Scientist: How does a nanobody grip a site that mixes exposed hydrophobic helix residues, charged side chains and strands lined with serine and threonine? The target is proteasome assembly chaperone 3 from Sphaeropleales.

Target sequence: MSTASSSIPAGFPVAVKSVAVDIDGLATDIIINTYLDAIVLIASQLGTMGTIIQAKQDATFEGKTTFSTSVLVGKRDEPLLTVAARQLVEHANSKGITKPLLCCLAFKEHTLETVKQLLAVVKEQQLL

Starting nanobody, numbered sequentially along the chain: QVQLVESGGGLVQAGGSLRLSCAASGSIISIVLTGWYRQAPGKQRELVAAITNGGKPDYADSVKGRFTISRDNAKNTVYLQMNSLKPGDTAVYYCNLEEPKGYKNYYYWGQGTQVTVSS

Folding the sequences together gives this model.
Amino acid sequence: MSTASSSIPAGFPVAVKSVAVDIDGLATDIIINTYLDAIVLIASQLGTMGTIIQAKQDATFEGKTTFSTSVLVGKRDEPLLTVAARQLVEHANSKGITKPLLCCLAFKEHTLETVKQLLAVVKEQQLL
Amino acid sequence: QVQLVESGGGLVQAGGSLRLSCAASGSIISIVLTGWYRQAPGKQRELVAAITNGGKPDYADSVKGRFTISRDNAKNTVYLQMNSLKPGDTAVYYCNLEEPKGYKNYYYWGQGTQVTVSS
Repeated sequence: MSTASSSIPAGFPVAVKSVAVDIDGLATDIIINTYLDAIVLIASQLGTMGTIIQAKQDATFEGKTTFSTSVLVGKRDEPLLTVAARQLVEHANSKGITKPLLCCLAFKEHTLETVKQLLAVVKEQQLL
Repeated sequence: QVQLVESGGGLVQAGGSLRLSCAASGSIISIVLTGWYRQAPGKQRELVAAITNGGKPDYADSVKGRFTISRDNAKNTVYLQMNSLKPGDTAVYYCNLEEPKGYKNYYYWGQGTQVTVSS
């Protein structure tokens, strides 16, 4: 992971967006760091990195655009987190972003409403 | 290749019930999660119900207590029982299937089935 101070004198800094919101009544930090080759999205209620999921554009057998997810760190038995990551990358793609998305998700409870509220915040605050 | 076919949609009066089915065919080996999404005119597609491989369902608040998702593994079919329907439930309903292949999960969509709830 590169440091926040790794920059050239006249170059591009890593683009950073952050918000603090309530999701399911719990304080949640959402941080999006944009790199040349990837976007890192952190959504945490617990102060930890949680489950880390890569989501990216892929292709079906017929050549249609699709999306895939891979759990890089954490439990694989949290499929609602992979649904969240897929929906986030789909949203990014609808805005013309083709970079892979690395989602670090740490919620107290992983429910369908948590997924919906995360997506709503990202869309309403135009974080992607 | 996996194909998903939704059925059971139609026109129903408010307060009525419908049962949606989603049949999966092709060379499906395993399913991690199956979900029902809906898309109303002019709105984004939203997840309304999901069921994991372990059979634990979850629902959006707007449908809790009215919708029930279930799965018949022997038939590779998932169902959405929709009771106490409201005009706000009018939408095209899509099923979605998550299939693991190695370390990746891939996603498949059906063509959708229209549900129209009249007042």

Colleague: It has to cover the greasy parts while finding partners for the polar groups it buries. In the starting model, CDR1 rests on the target's Pro79 and Val83, framework residues meet its Arg86, Leu112 and Lys116, and CDR3 runs along the strand carrying its Thr69. The structures are computed rather than measured, as is every verdict on whether a mutation strengthens binding, weakens it or leaves it alone.

Scientist: What does P57T, in CDR2, do in the opening round?

Colleague: Predicted binding is much stronger, and this design becomes the reference, the one that mutations are built on and compared with. Neither proline nor threonine makes a lasting contact with the target, though the binder's Leu33 now packs against target Leu80. Removing proline's rigid ring may let the backbone settle differently, but that is an inference.

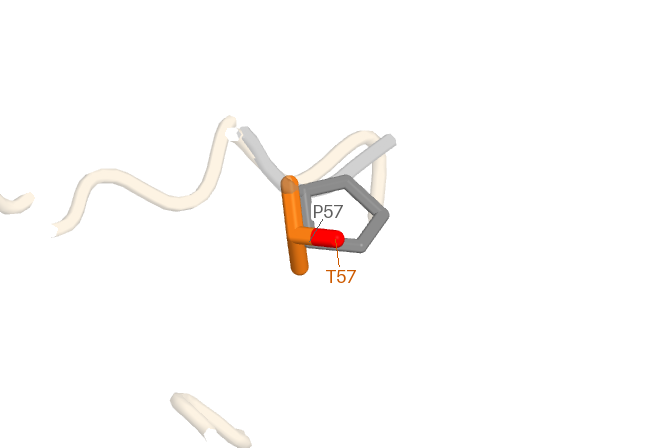
P57T, with no target residue near enough to draw; close-ups show old side chains in gray, new ones in orange and target residues in blue. Only one of the repeated predictions is pictured each time, with dashes for its possible hydrogen bonds; the discussion ignores those that don't recur across predictions.

Scientist: What about Y103R with Y107N, both in CDR3?

Colleague: The rank is essentially unchanged, so the reference stays. Tyr103 only grazes the target, while arginine forms a backbone hydrogen bond to target Ser70 but brings a positive charge near target Arg76. Asn107 gives up the tyrosine's hydrogen bonds to target Thr66, Thr69 and Thr82 for one to the backbone of Phe67. Gains and losses may cancel.

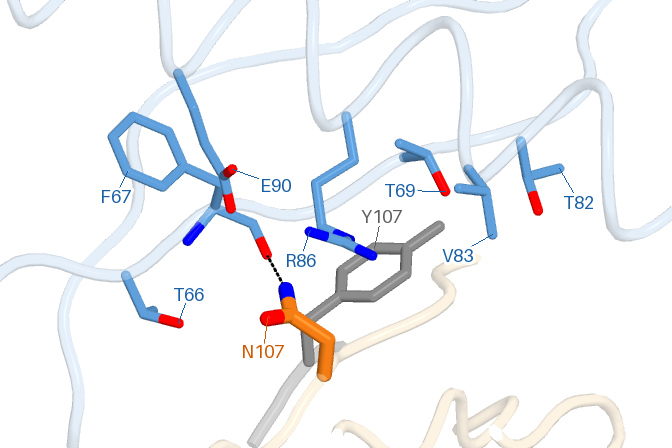
Y107N, with target Phe67, Thr69, Thr82 and Arg86.

Scientist: And E98L, in the same loop?

Colleague: That is a large predicted loss. The binder's Glu98 hydrogen-bonds to Thr82 on a target helix, which leucine's side chain cannot do. The mutant has no reliable docked arrangement, so its contacts cannot be read, but a polar group seems to matter here.

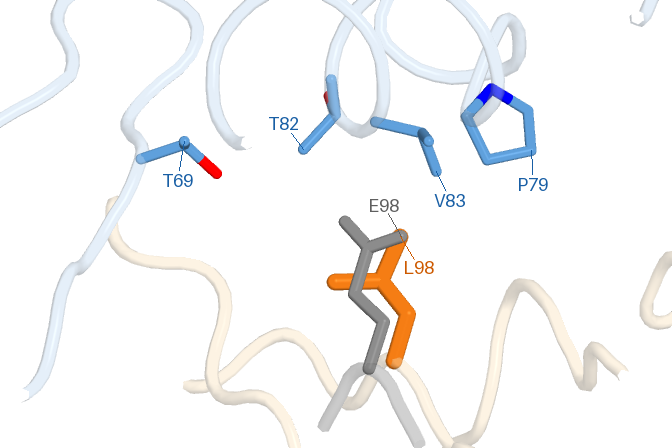
E98L, with target Thr69, Pro79, Thr82 and Val83.

Scientist: How does N105L, further along CDR3, fare?

Colleague: It ranks far lower. Like asparagine, leucine pairs its backbone with that of target Thr69, and it adds packing on target Thr82. However, the binder's Val32 and Leu33 lose their packing on target Pro79 and Leu80, and its Tyr107 loses a hydrogen bond to Thr82. The bulkier side chain may nudge the binder off the helix.

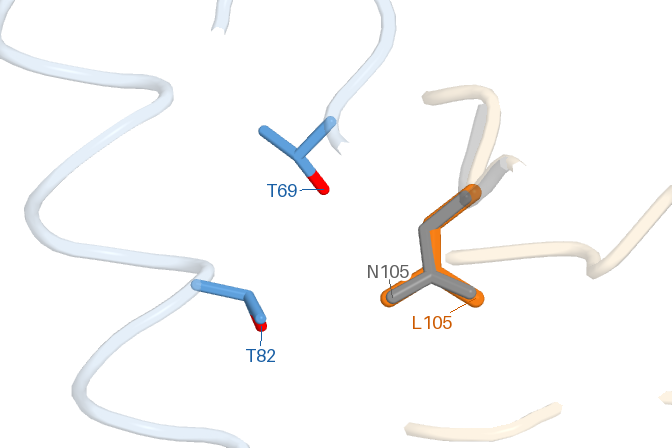
N105L, with target Thr69 and Thr82.

Scientist: Suppose CDR3 takes Y106N and Y108F together?

Colleague: Predicted binding is much weaker. The binder's Tyr106 lies against target Ser68, whereas asparagine finds no stable partner, and neither ring at 108 keeps a contact. The same CDR1 packing on target Pro79 and Leu80 disappears. Losing the ring at 106 is a plausible cause, but this round cannot separate the two mutations.

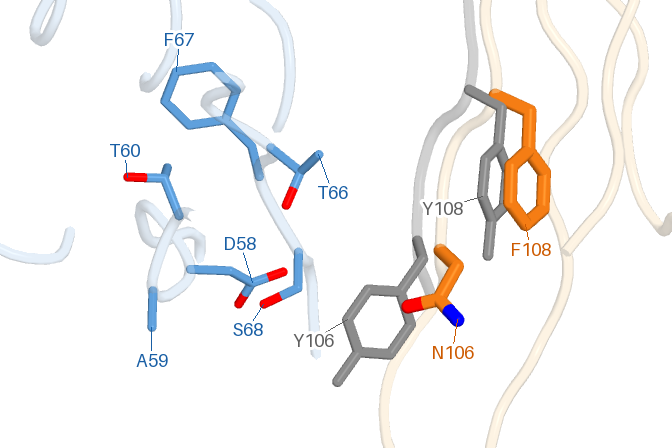
Y106N and Y108F, with target Asp58, Thr66, Phe67 and Ser68.

Scientist: Then what does Y106S do alone?

Colleague: It brings a large predicted loss too. Serine merely brushes target Phe67 instead of covering Ser68, and the binder's Tyr107 loses its backbone hydrogen bond to target Thr66. Serine still offers a hydroxyl, which suggests that the ring's broad surface is what counts.

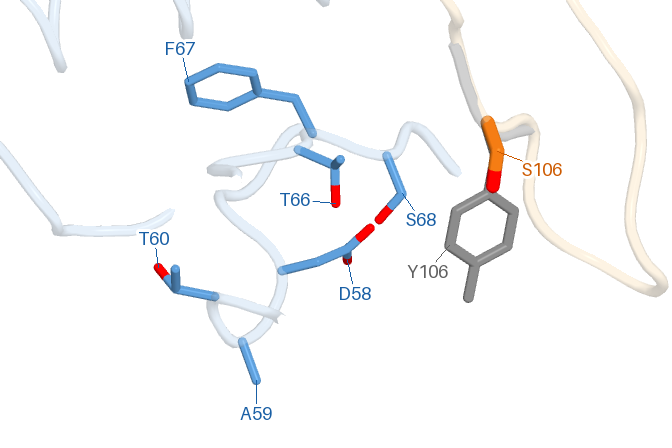
Y106S, with target Asp58, Phe67 and Ser68.

Scientist: Back at 105, what comes of N105Q?

Colleague: The design ranks lower. Glutamine preserves the backbone pairing with target Thr69 and even adds another hydrogen bond to it, so the contacts do not explain the loss. Since both leucine and glutamine do worse, asparagine's compact amide may simply fit best beside this strand.

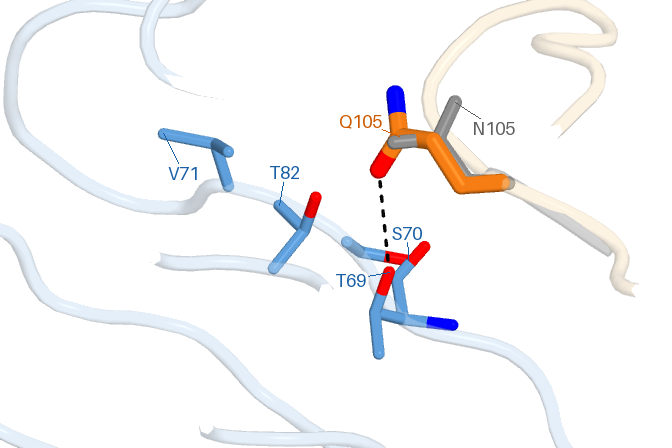
N105Q, with target Thr69, Ser70, Val71 and Thr82.

Scientist: What happens with Y59G, in CDR2?

Colleague: Predicted binding is weaker. Tyrosine and glycine alike only skim target Leu112, and the binder's Tyr103 gains packing on target Ser70, so no lost contact accounts for it. Glycine removes bulk and frees the backbone, which could unsettle the binder's own structure.

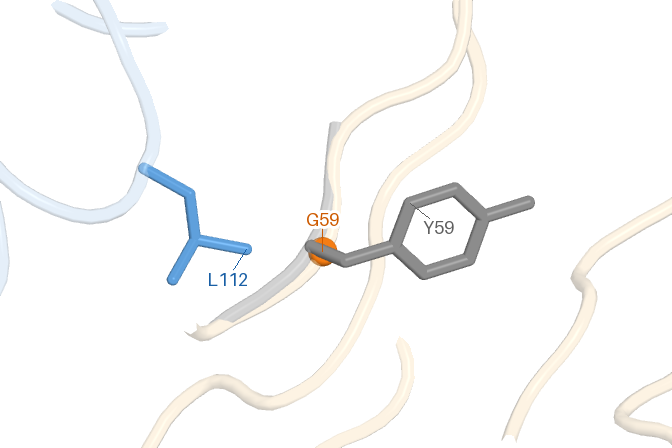
Y59G, with target Leu112.

Scientist: And Y108D, at the end of CDR3?

Colleague: It ranks far below the reference. Where tyrosine has no persistent contact, aspartate forms a salt bridge with target Lys64. Meanwhile the binder's Asn105 loses its backbone pairing with target Thr69, its Lys104 loses a salt bridge to target Asp58, and its Glu98 shifts from target Thr82 to Arg86. The new attraction may pull the loop away from its strand.

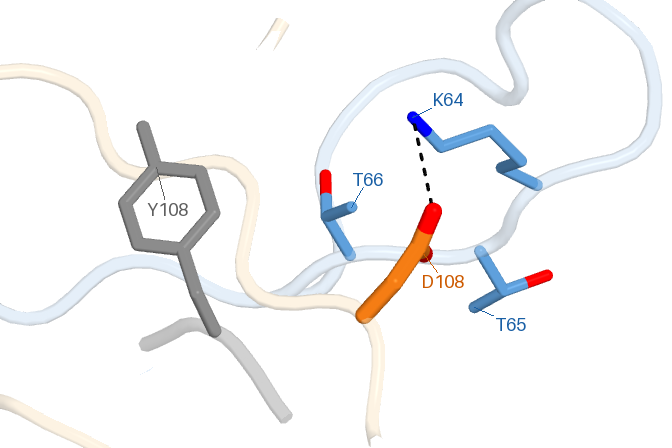
Y108D, with the old binder laid onto the new pose and target Lys64, Thr65 and Thr66 drawn.

Scientist: How does K104H, also in CDR3, compare?

Colleague: It gives a predicted loss. The binder's Lys104 forms a salt bridge with target Asp58, despite lying near the like charge of target Lys56. Histidine, mostly neutral, keeps only the packing on target Ser68, and the binder's Tyr107 loses its backbone bond to target Thr66. Histidine seems to surrender a polar interaction without supplying another.

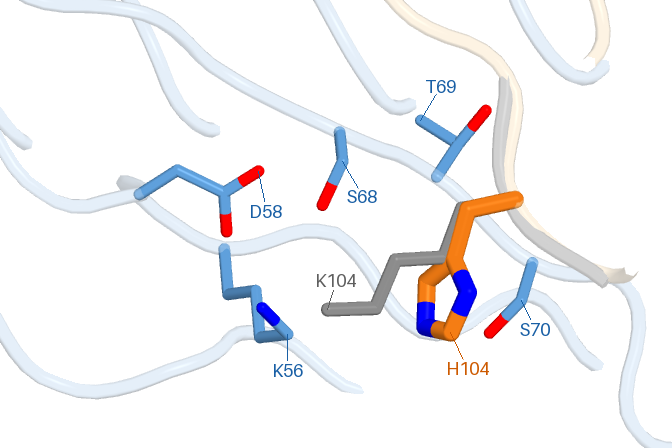
K104H, with target Lys56, Asp58 and Ser68.

Scientist: What does V32L do in CDR1?

Colleague: Predicted binding is stronger, and V32L joins P57T in the reference. Valine packs against target Pro79, while the larger leucine makes only glancing contact with it. The contacts therefore leave the gain unexplained, although leucine might support the loop's shape better.

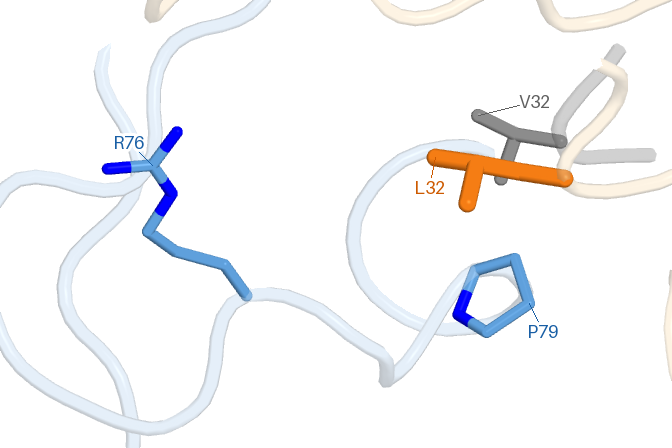
V32L, with target Arg76 and Pro79.

Scientist: And N96R, at the base of CDR3?

Colleague: Predicted binding is far weaker. Asparagine hardly reaches target Arg86. Arginine gains a salt bridge to target Glu90 but presses its positive charge against Arg86. The binder's Tyr37 loses its hydrogen bond to Arg86, and its Leu33 comes off target Leu80. Repulsion and crowding probably outweigh the new ion pair.

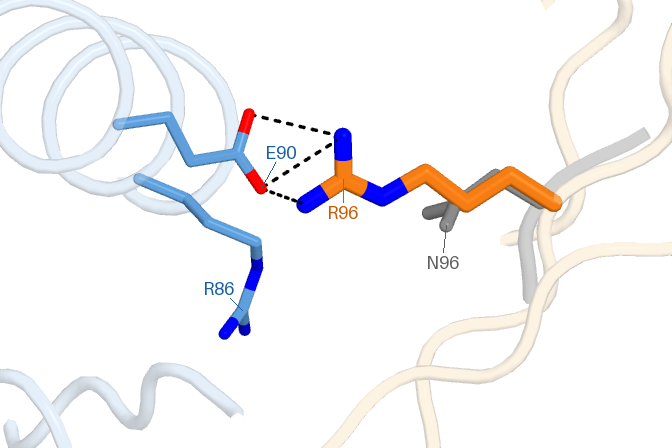
N96R, with target Arg86 and Glu90.

Scientist: What is the result for Y106F?

Colleague: Predicted binding holds level, and the reference keeps tyrosine. Phenylalanine covers target Ser68 as tyrosine does, and the binder's Asn105 adds a hydrogen bond to target Thr69. Set beside the serine result, this points to the ring as useful and the hydroxyl as dispensable.

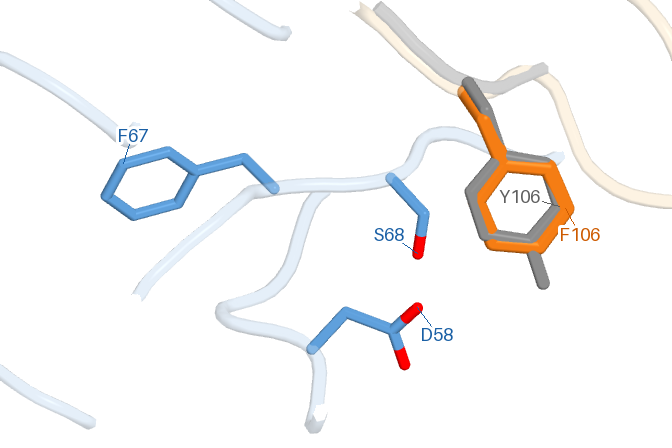
Y106F, with target Asp58, Phe67 and Ser68.

Scientist: How about pairing Y59F with Y107N?

Colleague: The pair ranks about the same and is not carried forward. Phe59, like tyrosine, just grazes target Leu112, and its ring may preserve the support that glycine lacks. Asn107 again swaps bonds to target Thr69 and Thr82 for one to Phe67, while still packing on Arg86. The binder's Glu98 leaves Thr82 for a salt bridge with Arg86, as in the earlier Y107N round, which may compensate.

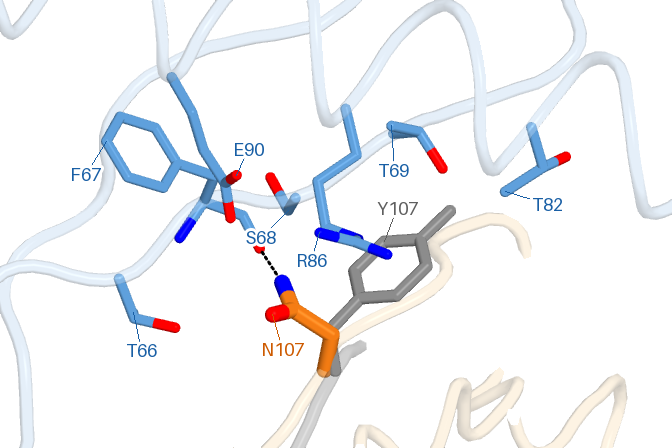
Y107N, with target Phe67, Thr69, Thr82 and Arg86.

Scientist: What does Y106D give?

Colleague: A large predicted loss. The packing on target Ser68 goes, and the new carboxylate sits near the negative charge of target Asp58. Repulsion may add to the damage, though neutral serine also fares badly, so the missing ring is the common thread.

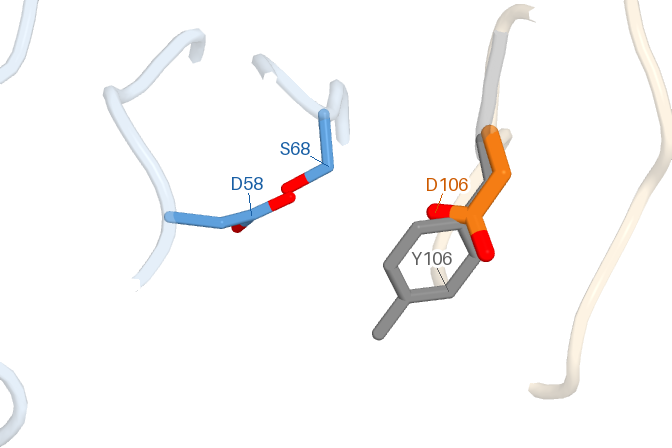
Y106D, with target Asp58 and Ser68.

Scientist: And Y103G combined with K104T?

Colleague: The design ranks higher, and both mutations enter the reference. Gly103 replaces a loosely touching tyrosine and forms a backbone hydrogen bond to target Ser70. Thr104 gives up the salt bridge to target Asp58, sheds the repulsion from target Lys56, and also bonds to Ser70. The binder's Asn105 adds a bond to target Thr69. Smaller residues may let the loop hug the strand, but neither mutation can take the credit alone.

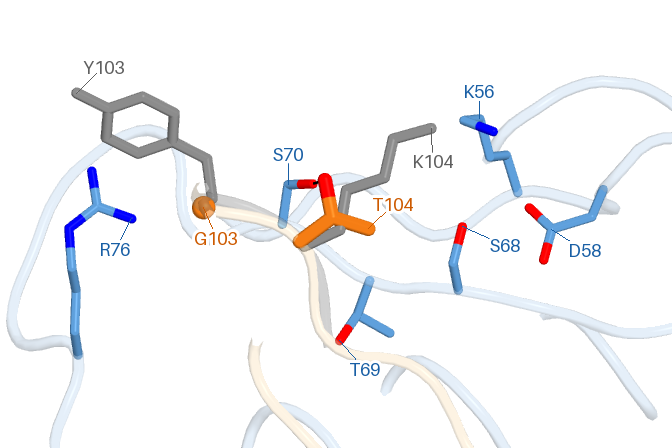
K104T and Y103G, with target Lys56, Asp58, Ser70 and Arg76.

Scientist: What about E98Q?

Colleague: Predicted binding is weaker, so glutamate stays. Glutamine keeps the hydrogen bond to target Thr82, but the binder's Tyr37 loses its bond to target Arg86, and the binder's Arg45 comes near Arg86 while pairing with target Glu90. Together with the leucine result, this suggests that the negative charge matters, perhaps by offsetting Arg86.

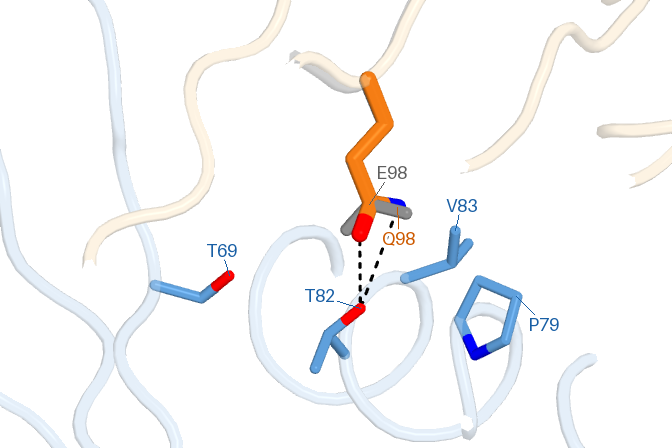
E98Q, with target Thr69, Pro79, Thr82 and Val83.

Scientist: Which design comes out best overall?

Colleague: The one carrying V32L, P57T, Y103G and K104T. It ranks far above the start, and its interface is predicted with confidence.

Final sequence: QVQLVESGGGLVQAGGSLRLSCAASGSIISILLTGWYRQAPGKQRELVAAITNGGKTDYADSVKGRFTISRDNAKNTVYLQMNSLKPGDTAVYYCNLEEPKGGTNYYYWGQGTQVTVSS

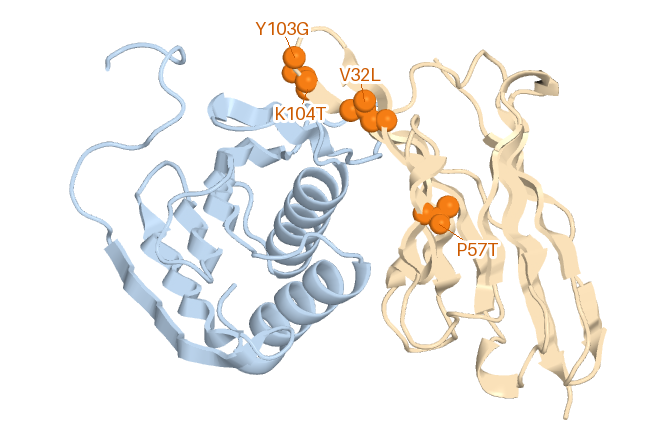
The whole final complex, with the target pale blue, the binder pale orange and the side chains that differ from the start as orange spheres.

Scientist: So what does this target want from a binder?

Colleague: The predictions favor a CDR3 that lies close along the target's Ser68 to Ser70. On the binder, that means Gly103 with Thr104, a compact Asn105 paired with target Thr69, and an aromatic ring at 106. Position 98 favors glutamate, while 107 tolerates asparagine in both combinations tried. With little or no direct contact, the binder does better with Thr57 and Leu32 and appears to want a ring at 59.

The binder's Leu33 covers the target's Pro79, Leu80 and Val83, its Leu47 packs on Leu112, its Tyr37 bonds to Arg86, and its Glu46 pairs with Lys116. These contacts help carry the modelled interface, though no mutation tests those binder positions.

The predictions argue against arginine at 96 beside target Arg86, leucine or glutamine at 98 or 105, glycine at 59, histidine at 104, small polar residues at 106 and aspartate at 108. They also warn against a new salt bridge that comes at the expense of the strand pairing or the contacts around target Arg86.